Sequence changes in a nanobody directed at a Eubacteriales cell division protein

The starting design was a 121-residue nanobody modelled against a largely helical surface of a Eubacteriales protein involved in cell division, possibly a single domain of it. All structures were predicted, and the effect of each change was inferred from a computed interface score rather than measured.

Target: MIKQNLFQEADTYRDRLKTARAIPADERASLDRYFRIGLSYSSNALEGNALTLEETKLLLVKGTVSGEKPLKAYLEVVGHANAYDYMLSCARDPQAAPTEDMIKKLHFLFYQKIDLDSAGVYRDMPVYIPGTEYIPPLSEDVPHLMSHFIDQIQSSAATLHPIERAAMALKRLLDIHPFTDGNGRTGRLLMNYLLIRDGYSAVSISPDRKEAYVKALIEAQTRKNPDPFIELIAQCVLDTEKDYCRLLKLED

Starting nanobody: QVQLQESGGGLVQAGGSLRLSCTYSGQDFSERIMGWFRQAPGKERETVATISLRGRHKQYADAVKGRFTISRDNAKDTVYLEMNSLKPEDTAVYYCASLSTDWFDPLKYNWGQGTQVTVSS

Predicted starting complex, target first:
Amino acid sequence: MIKQNLFQEADTYRDRLKTARAIPADERASLDRYFRIGLSYSSNALEGNALTLEETKLLLVKGTVSGEKPLKAYLEVVGHANAYDYMLSCARDPQAAPTEDMIKKLHFLFYQKIDLDSAGVYRDMPVYIPGTEYIPPLSEDVPHLMSHFIDQIQSSAATLHPIERAAMALKRLLDIHPFTDGNGRTGRLLMNYLLIRDGYSAVSISPDRKEAYVKALIEAQTRKNPDPFIELIAQCVLDTEKDYCRLLKLED
Amino acid sequence: QVQLQESGGGLVQAGGSLRLSCTYSGQDFSERIMGWFRQAPGKERETVATISLRGRHKQYADAVKGRFTISRDNAKDTVYLEMNSLKPEDTAVYYCASLSTDWFDPLKYNWGQGTQVTVSS
């Protein structure tokens, strides 16, 4: 299966990164900043944010607002970076576990400067996703579905490959669509939390893959066919691991 | 193939009570969120109550809190709606619904055919 080959290759790179050498704390901090910027750029671009990687870097590193985009675009970049920091701290805390409160706090940190009343609070109205026939559940079902979702994340650790589990967690959060906005950014942060806990690197989904990502997600949501989505996530894991190897000069 | 069958609807005077039942004919009842929904003429279908896999979590629409009780019997593959203190506004077709919790399944309710509840003033 294509999926199983991708998992095997990704695990090979993960294991290489683990055993090559101890990563000094300052070098790890530098990599964390590199991916903090990159994920804020890529995850926001997937949702239509027009800030470039350079504009994102200037904002996060120098506090410089450049370009002529709506204020919300800059708030999304800063919000994502703040939520990323929380995600990473949870992923490295042995006492942390995936919970509804963690998901709500990810969303709160992302969205609080955009709309404080909605930040970290499940929606109480219907939502519609442009460009898809998929219709998210009624708002009354969201609390039940989120409670079961947490149980599914926990129980799947014994039966699913970690990449498959993380991809399915992203997909199911997007299926439930628990917030009025920011579900994509929150879901990708949750996926990264799970991946990092299982020994993988933080993973970026390139904006160049947006069309394939959306198509695969819709297929998983409407036709009980999640494999294209899982395979896309696995490819993104592999691509990101190759970037880590290049940055750490392990391919040399 | 019919997987959900409602029963227990009918005509009742305001202030009266009814008990709706819904049997599920599939093999995975204990893995499904169950619910009761209703649709009055000219209105959209709305949630009445939902119940988790083990019955430990229940949600009710504000309009029915304190008057309606949802329950389930996993040994009989049956979900119930006990309706007390019925009002004319409760008049609707009541639908049983199930939602698979398997995250490989599409997140979409499967519906019964409905049972009419009519509350006379």
């Amino acid at each position: 299966m294509i999926k199983q080959n991708l998992f095997q290759e990704a695990d090979t790179y993960r294991d290489r990164l683990k055993t090559a050498r101890a990563i000094p704390a300052d070098e790890r901090a530098s990599l964390d900043r590199y991916f903090r910027i990159g994920l804020s750029y890529s995850s926001n671009a997937l949702e239509g944010n027009a800030l470039t990687l350079e504009e994102t870097k200037l904002l996060l590193v120098k506090g410089t607002v450049s370009g002529e985009k709506p204020l919300k675009a800059y708030l999304e970049v800063v919000g994502h970076a703040n939520a990323y920091d929380y995600m990473l701290s949870c992923a490295r805390d042995p006492q942390a576990a995936p919970t509804e409160d963690m998901i709500k706090k990810l969303h709160f940190l992302f969205y609080q400067k955009i709309d404080l009343d909605s930040a970290g609070v499940y929606r109480d109205m219907p939502v519609y996703i442009p460009g898809t026939e998929y219709i998210p559940p009624l708002s009354e079902d969201v609390p039940h579905l989120m409670s079961h979702f947490i149980d599914q994340i926990q129980s799947s650790a014994a039966t699913l490959h970690p990449i498959e589990r993380a991809a399915m967690a992203l997909k199911r959060l997007l299926d439930i669509h628990p917030f009025t906005d920011g579900n994509g950014r929150t879901g990708r942060l949750l996926m990264n939390y799970l991946l990092i806990r299982d020994g993988y690197s933080a993973v970026s989904i390139s904006p160049d893959r947006k069309e394939a990502y959306v198509k695969a997600l819709i297929e998983a949501q409407t036709r009980k066919n999640p494999d294209p989505f899982i395979e896309l996530i696995a490819q993104c894991v592999l691509d990101t691991e190759k970037d880590y190897c290049r940055l750490l000069k392990l391919e040399d | 193939q019919v997987q959900l069958q409602e029963s227990g609807g009918g005509l009742v005077q305001a202030g009266g009570s009814l008990r709706l039942s819904c049997t599920y004919s599939g093999q995975d009842f204990s893995e499904r969120i169950m619910g009761w929904f209703r649709q009055a003429p000219g209105k959209e279908r709305e949630t009445v109550a939902t119940i988790s896999l083990r019955g430990r979590h229940k949600q009710y629409a504000d309009a029915v809190k304190g008057r309606f009780t949802i329950s389930r019997d996993n040994a009989k593959d049956t979900v119930y709606l006990e309706m007390n203190s019925l009002k004319p506004e409760d008049t609707a077709v009541y639908y049983c619904a199930s939602l698979s919790t398997d995250w490989f399944d599409p997140l979409k309710y499967n519906w019964g055919q409905g049972t009419q509840v009519t509350v006379s003033s």

Residues are numbered sequentially along each chain, not by an antibody scheme. CDR3 supplied most of the interface. Its W103 lay among target residues including F149, Q152, M168, A169 and R172, with F104 alongside on L160, M168 and P226. Binder L107 rested against target P137, L145, R172, D175 and I176. Elsewhere, binder I33, F37 and Q59 met target L145, L138 and H144, respectively.

1. K58→G, T101→V and L107→D together gave a much lower predicted affinity, and the starting design remained the parent. No reliable pose emerged. Binder K58 had lacked a steady contact, and T101 had lain against target H148. Placing aspartate in the largely nonpolar site of L107, near target D175, was a plausible cause, although it was not tested alone.

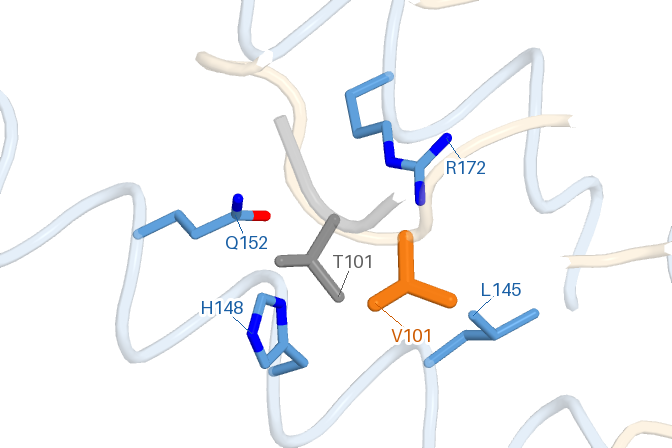
T101→V beside target L145, H148, Q152 and R172, with the old side chain gray, the new one orange and target residues blue. Throughout, dashed lines are the polar contacts of just the one model drawn; the text counts only contacts that most of the models share.

2. The variant with H57→D, T101→V, D105→E and Y109→R was predicted to bind better and became the parent. Binder R109 formed a salt bridge with target D141, where tyrosine had made a hydrogen bond. The longer E105 retained the salt bridge to target K224 and also packed against it. V101 stayed on target H148 and added a backbone hydrogen bond to R172, while D57 only grazed target H144. Better charge pairing may have helped, but no single change could be credited.

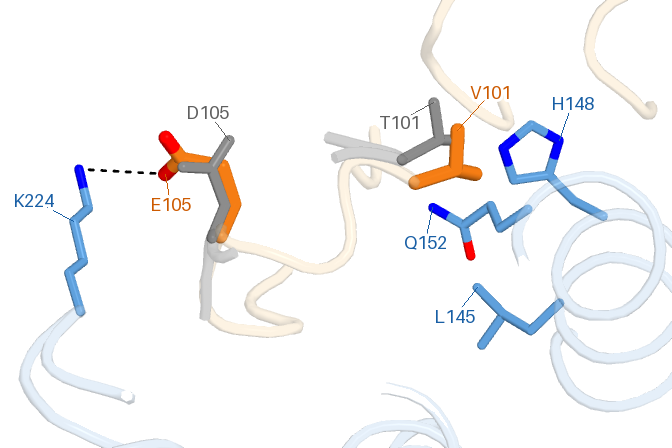
T101→V and D105→E with target L145, H148, Q152 and K224.

3. Combining D57→N, V101→F, E105→W and L107→H proved far inferior by the score. The nanobody could not be placed with confidence. The changes removed the acidic partner of target K224, introduced two bulky rings and put a polar side chain where leucine had met target L145 and I176; any of these could have been costly.

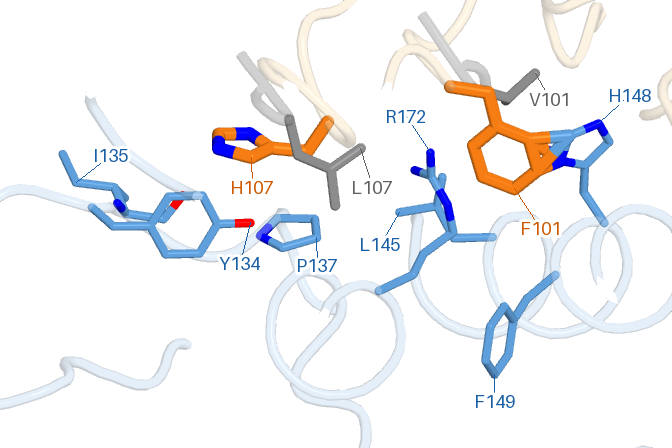
V101→F and L107→H near target P137, L145, H148, F149 and R172.

4. Predicted affinity was lower with I51→K, L53→P and D57→H. Binder H57 gained packing against target H144 and S147 and a hydrogen bond to the latter. However, P53 lost the leucine's contact with target H148, and binder T50 lost its hydrogen bond to H144, while position 51 stayed peripheral. The losses, or a proline-induced distortion of CDR2, may have outweighed the gain.

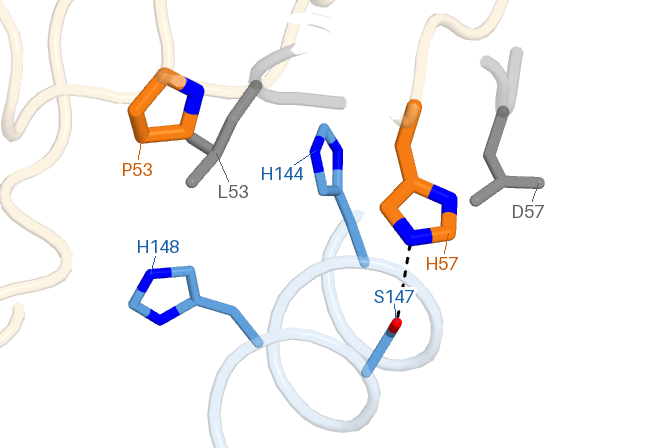
D57→H and L53→P with target H144, S147 and H148.

5. With S52→T, W103→D, F104→I and E105→Y, the nanobody was predicted to bind far worse. Its pose was uncertain. In the parent, W103 and F104 had covered a hydrophobic patch including target F149, L160 and M168, which a small, charged aspartate would be expected to suit poorly. The acid that paired with target K224 was also removed.

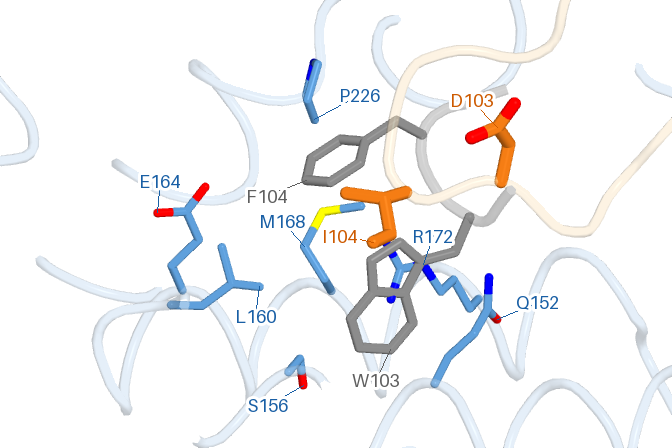
W103→D and F104→I among target Q152, L160, M168, R172 and P226.

6. The pair D57→N and L99→Y was inferior to the parent by the score. Binder L99 had touched target D141 and L145; tyrosine reached P137 and hydrogen-bonded to D141 but left L145. N57 remained marginal, suggesting that the new polar bond did not repay the lost nonpolar packing.

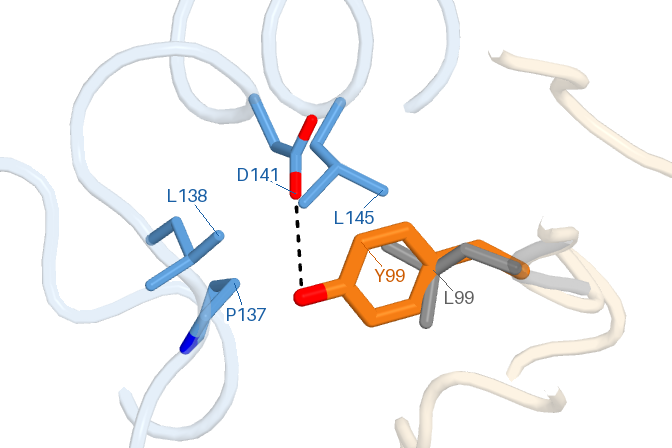
L99→Y beside target P137, L138, D141 and L145.

7. I33→K, I51→T and E105→N lowered predicted affinity sharply. No dependable pose was available to inspect. Binder I33, in CDR1, had rested on target H144 and L145, where lysine might have had to bury its charge, and neutral N105 could not preserve the salt bridge to target K224.

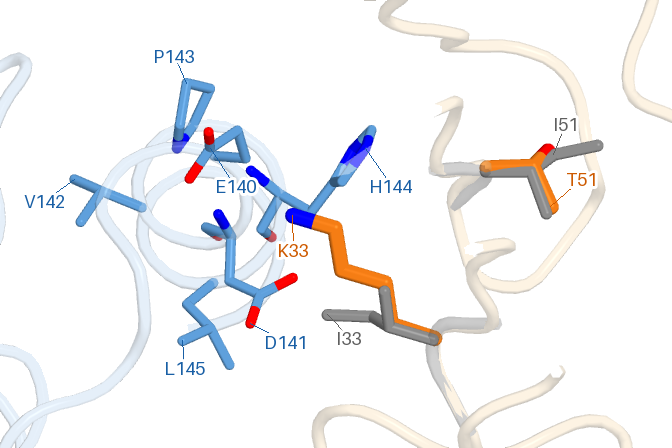
I33→K and I51→T, with the variant laid onto the parent's pose, near target E140 to L145.

8. A variant carrying Q59→S, L99→F, D102→V and L107→V was predicted to bind much worse. It too lacked a convincing pose. Both binder leucines touching target L145 had been replaced, one by a larger side chain and one by a shorter, so a poorer fit there was one possible explanation.

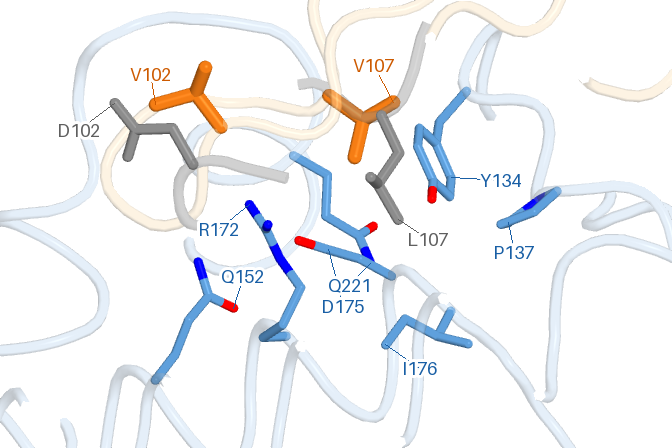
L107→V and D102→V with target P137, Q152, R172, D175 and I176.

9. L53→V with R56→D gave higher predicted affinity, and both were carried forward. Valine made less contact with target H148 than leucine had, and position 56 had no steady contact before or after. The gains appeared in neighbouring residues: binder R54 formed a salt bridge with target D151, and binder D57 settled against target H144 with a hydrogen bond. The benefit was probably indirect, through the positioning of CDR2.

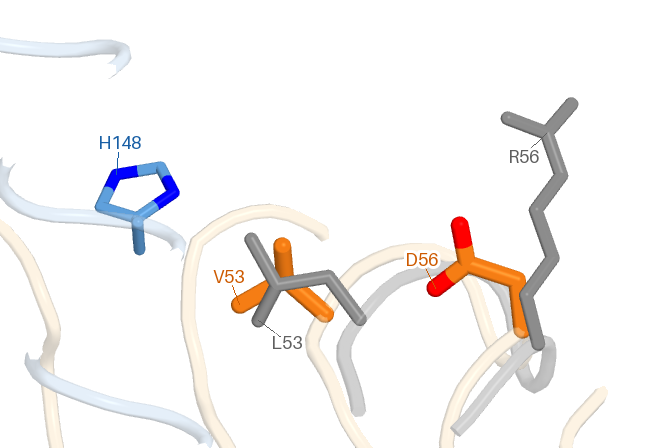
L53→V and R56→D with target H148.

10. T50→N and V101→T left predicted affinity essentially unchanged, so the parent was retained. Binder N50 kept the hydrogen bond to target H144 and added one to the backbone of E140, while T101 hydrogen-bonded to target H148. Bonds from binder T47 to target E140 and from the W103 backbone to target R172 disappeared, perhaps offsetting these gains.

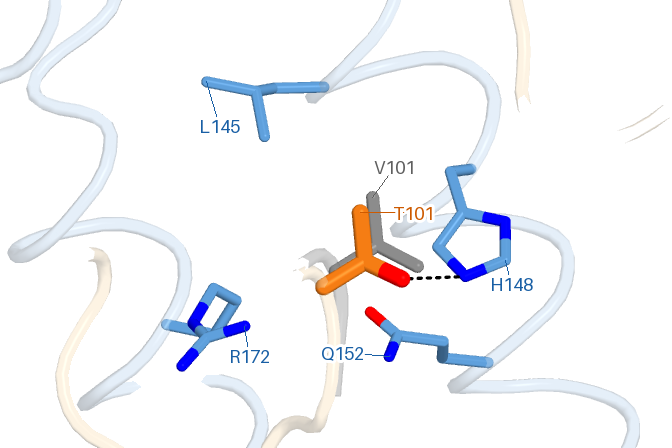
V101→T beside target L145, H148, Q152 and R172.

11. The combination of I51→L, S52→H, D57→Y and W103→I was far inferior by the score. Binder I103 still touched target Q152, M168 and R172 but no longer reached F149, I153, S156, L160 or A169. Target H144 also lost its hydrogen bonds with binder positions 50 and 57. Hydrophobicity alone seemed insufficient to replace the broad tryptophan ring, although the CDR2 changes may have shared responsibility.

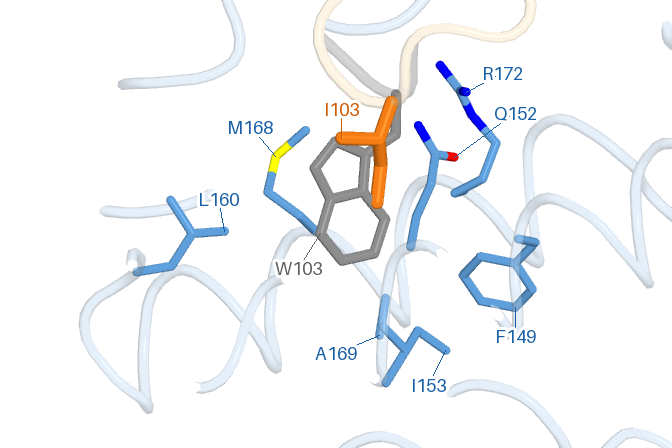
W103→I among target F149, Q152, I153, L160, M168, A169 and R172.

12. Predicted affinity was much lower after S52→L, L99→P, W103→T and F104→L. The complex had no trustworthy arrangement. Both aromatic residues covering the patch around target M168 were gone, and proline may additionally have constrained the CDR3 backbone.

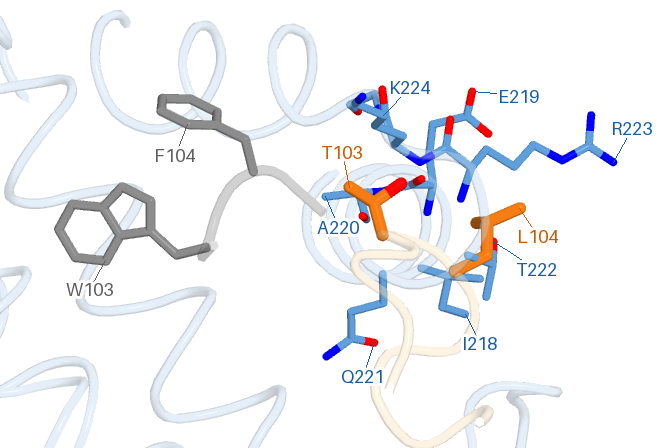
W103→T and F104→L, with the variant laid onto the parent's pose, shown with target I218 to N225.

13. The nanobody with L99→H, F104→W and P106→L was predicted to bind worse. Binder W104 kept the phenylalanine's contacts and added target E164, and L106 added target T222. H99 hydrogen-bonded to target D141 but lost L145, as Y99 had. That recurrence suggested that L145 packing mattered, though binder E105 also lost its packing against target K224.

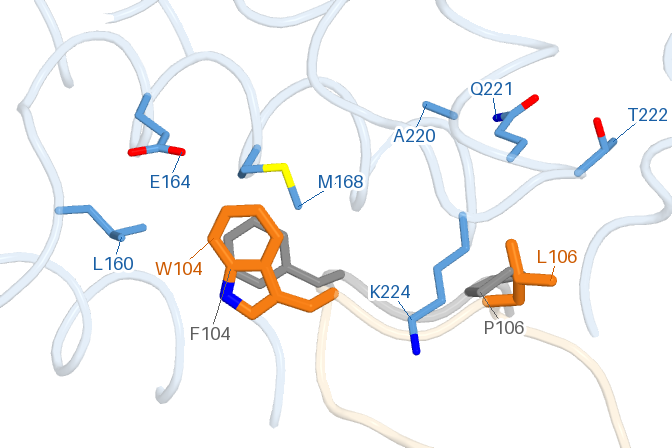
F104→W and P106→L near target L160, E164, M168, T222 and K224.

14. S52→Q together with D57→G was inferior by the score. Binder Q52 gained a hydrogen bond to target H144, but G57 gave up the aspartate's bond and most of its contact there. The salt bridge between binder R54 and target D151 also vanished, possibly because glycine loosened the loop.

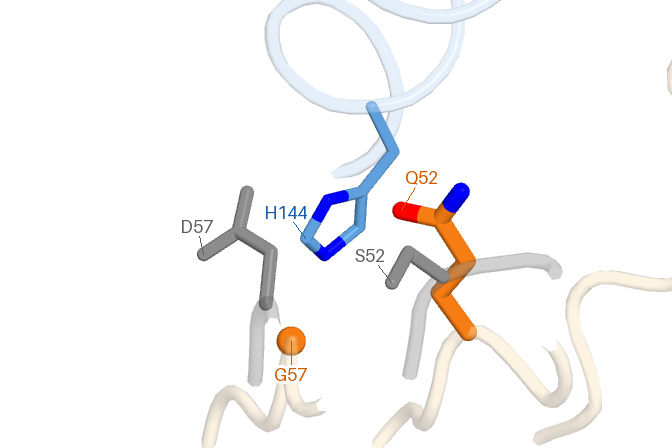
S52→Q and D57→G beside target H144.

15. The variant with K58→M, S100→N and D102→R was superior by the score and replaced the parent. Contacts at these positions did not explain why: M58 still only brushed target H144, N100 had no steady partner, and R102 kept a backbone hydrogen bond to target R172. Elsewhere, binder V53, F104 and P106 gained packing against target H148, E164 and Q221, respectively, while W103 lost I153 and S156.

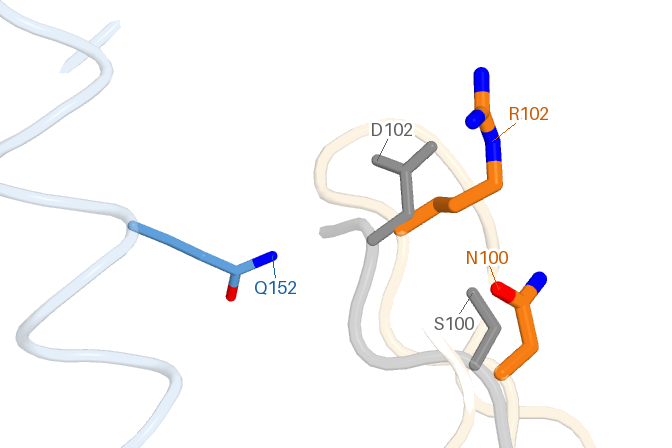
D102→R and S100→N with target Q152.

Variant 15 was the best design overall and was predicted to bind far better than the start. It accumulated L53→V, R56→D, H57→D, K58→M, S100→N, T101→V, D102→R, D105→E and Y109→R.

Final nanobody: QVQLQESGGGLVQAGGSLRLSCTYSGQDFSERIMGWFRQAPGKERETVATISVRGDDMQYADAVKGRFTISRDNAKDTVYLEMNSLKPEDTAVYYCASLNVRWFEPLKRNWGQGTQVTVSS

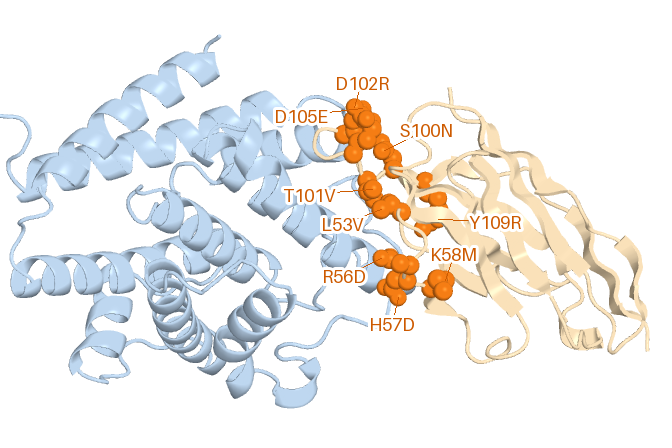
The final complex, with the target pale blue, the binder pale orange and side chains differing from the start as orange spheres.

Taken together, the predictions favored a hydrophobic CDR3 core, with binder W103 and F104 on the patch around target F149, L160 and M168, and aliphatic L99 and L107 joining I33 around target L145. Backbone hydrogen bonds tied this loop to target Q152 and R172, and position 101 accommodated valine or threonine against target H148. At the edges, the favored designs paired binder E105, R109 and R54 with target K224, D141 and D151, while binder T50 and D57 hydrogen-bonded to target H144. Because changes always came in groups, individual assignments remained inferences. With that limit, the predictions argued against shrinking W103, placing charge at 33 or 107, removing the acid at 105, trading L145 packing for a hydrogen bond at 99, and introducing proline at 53 or glycine at 57.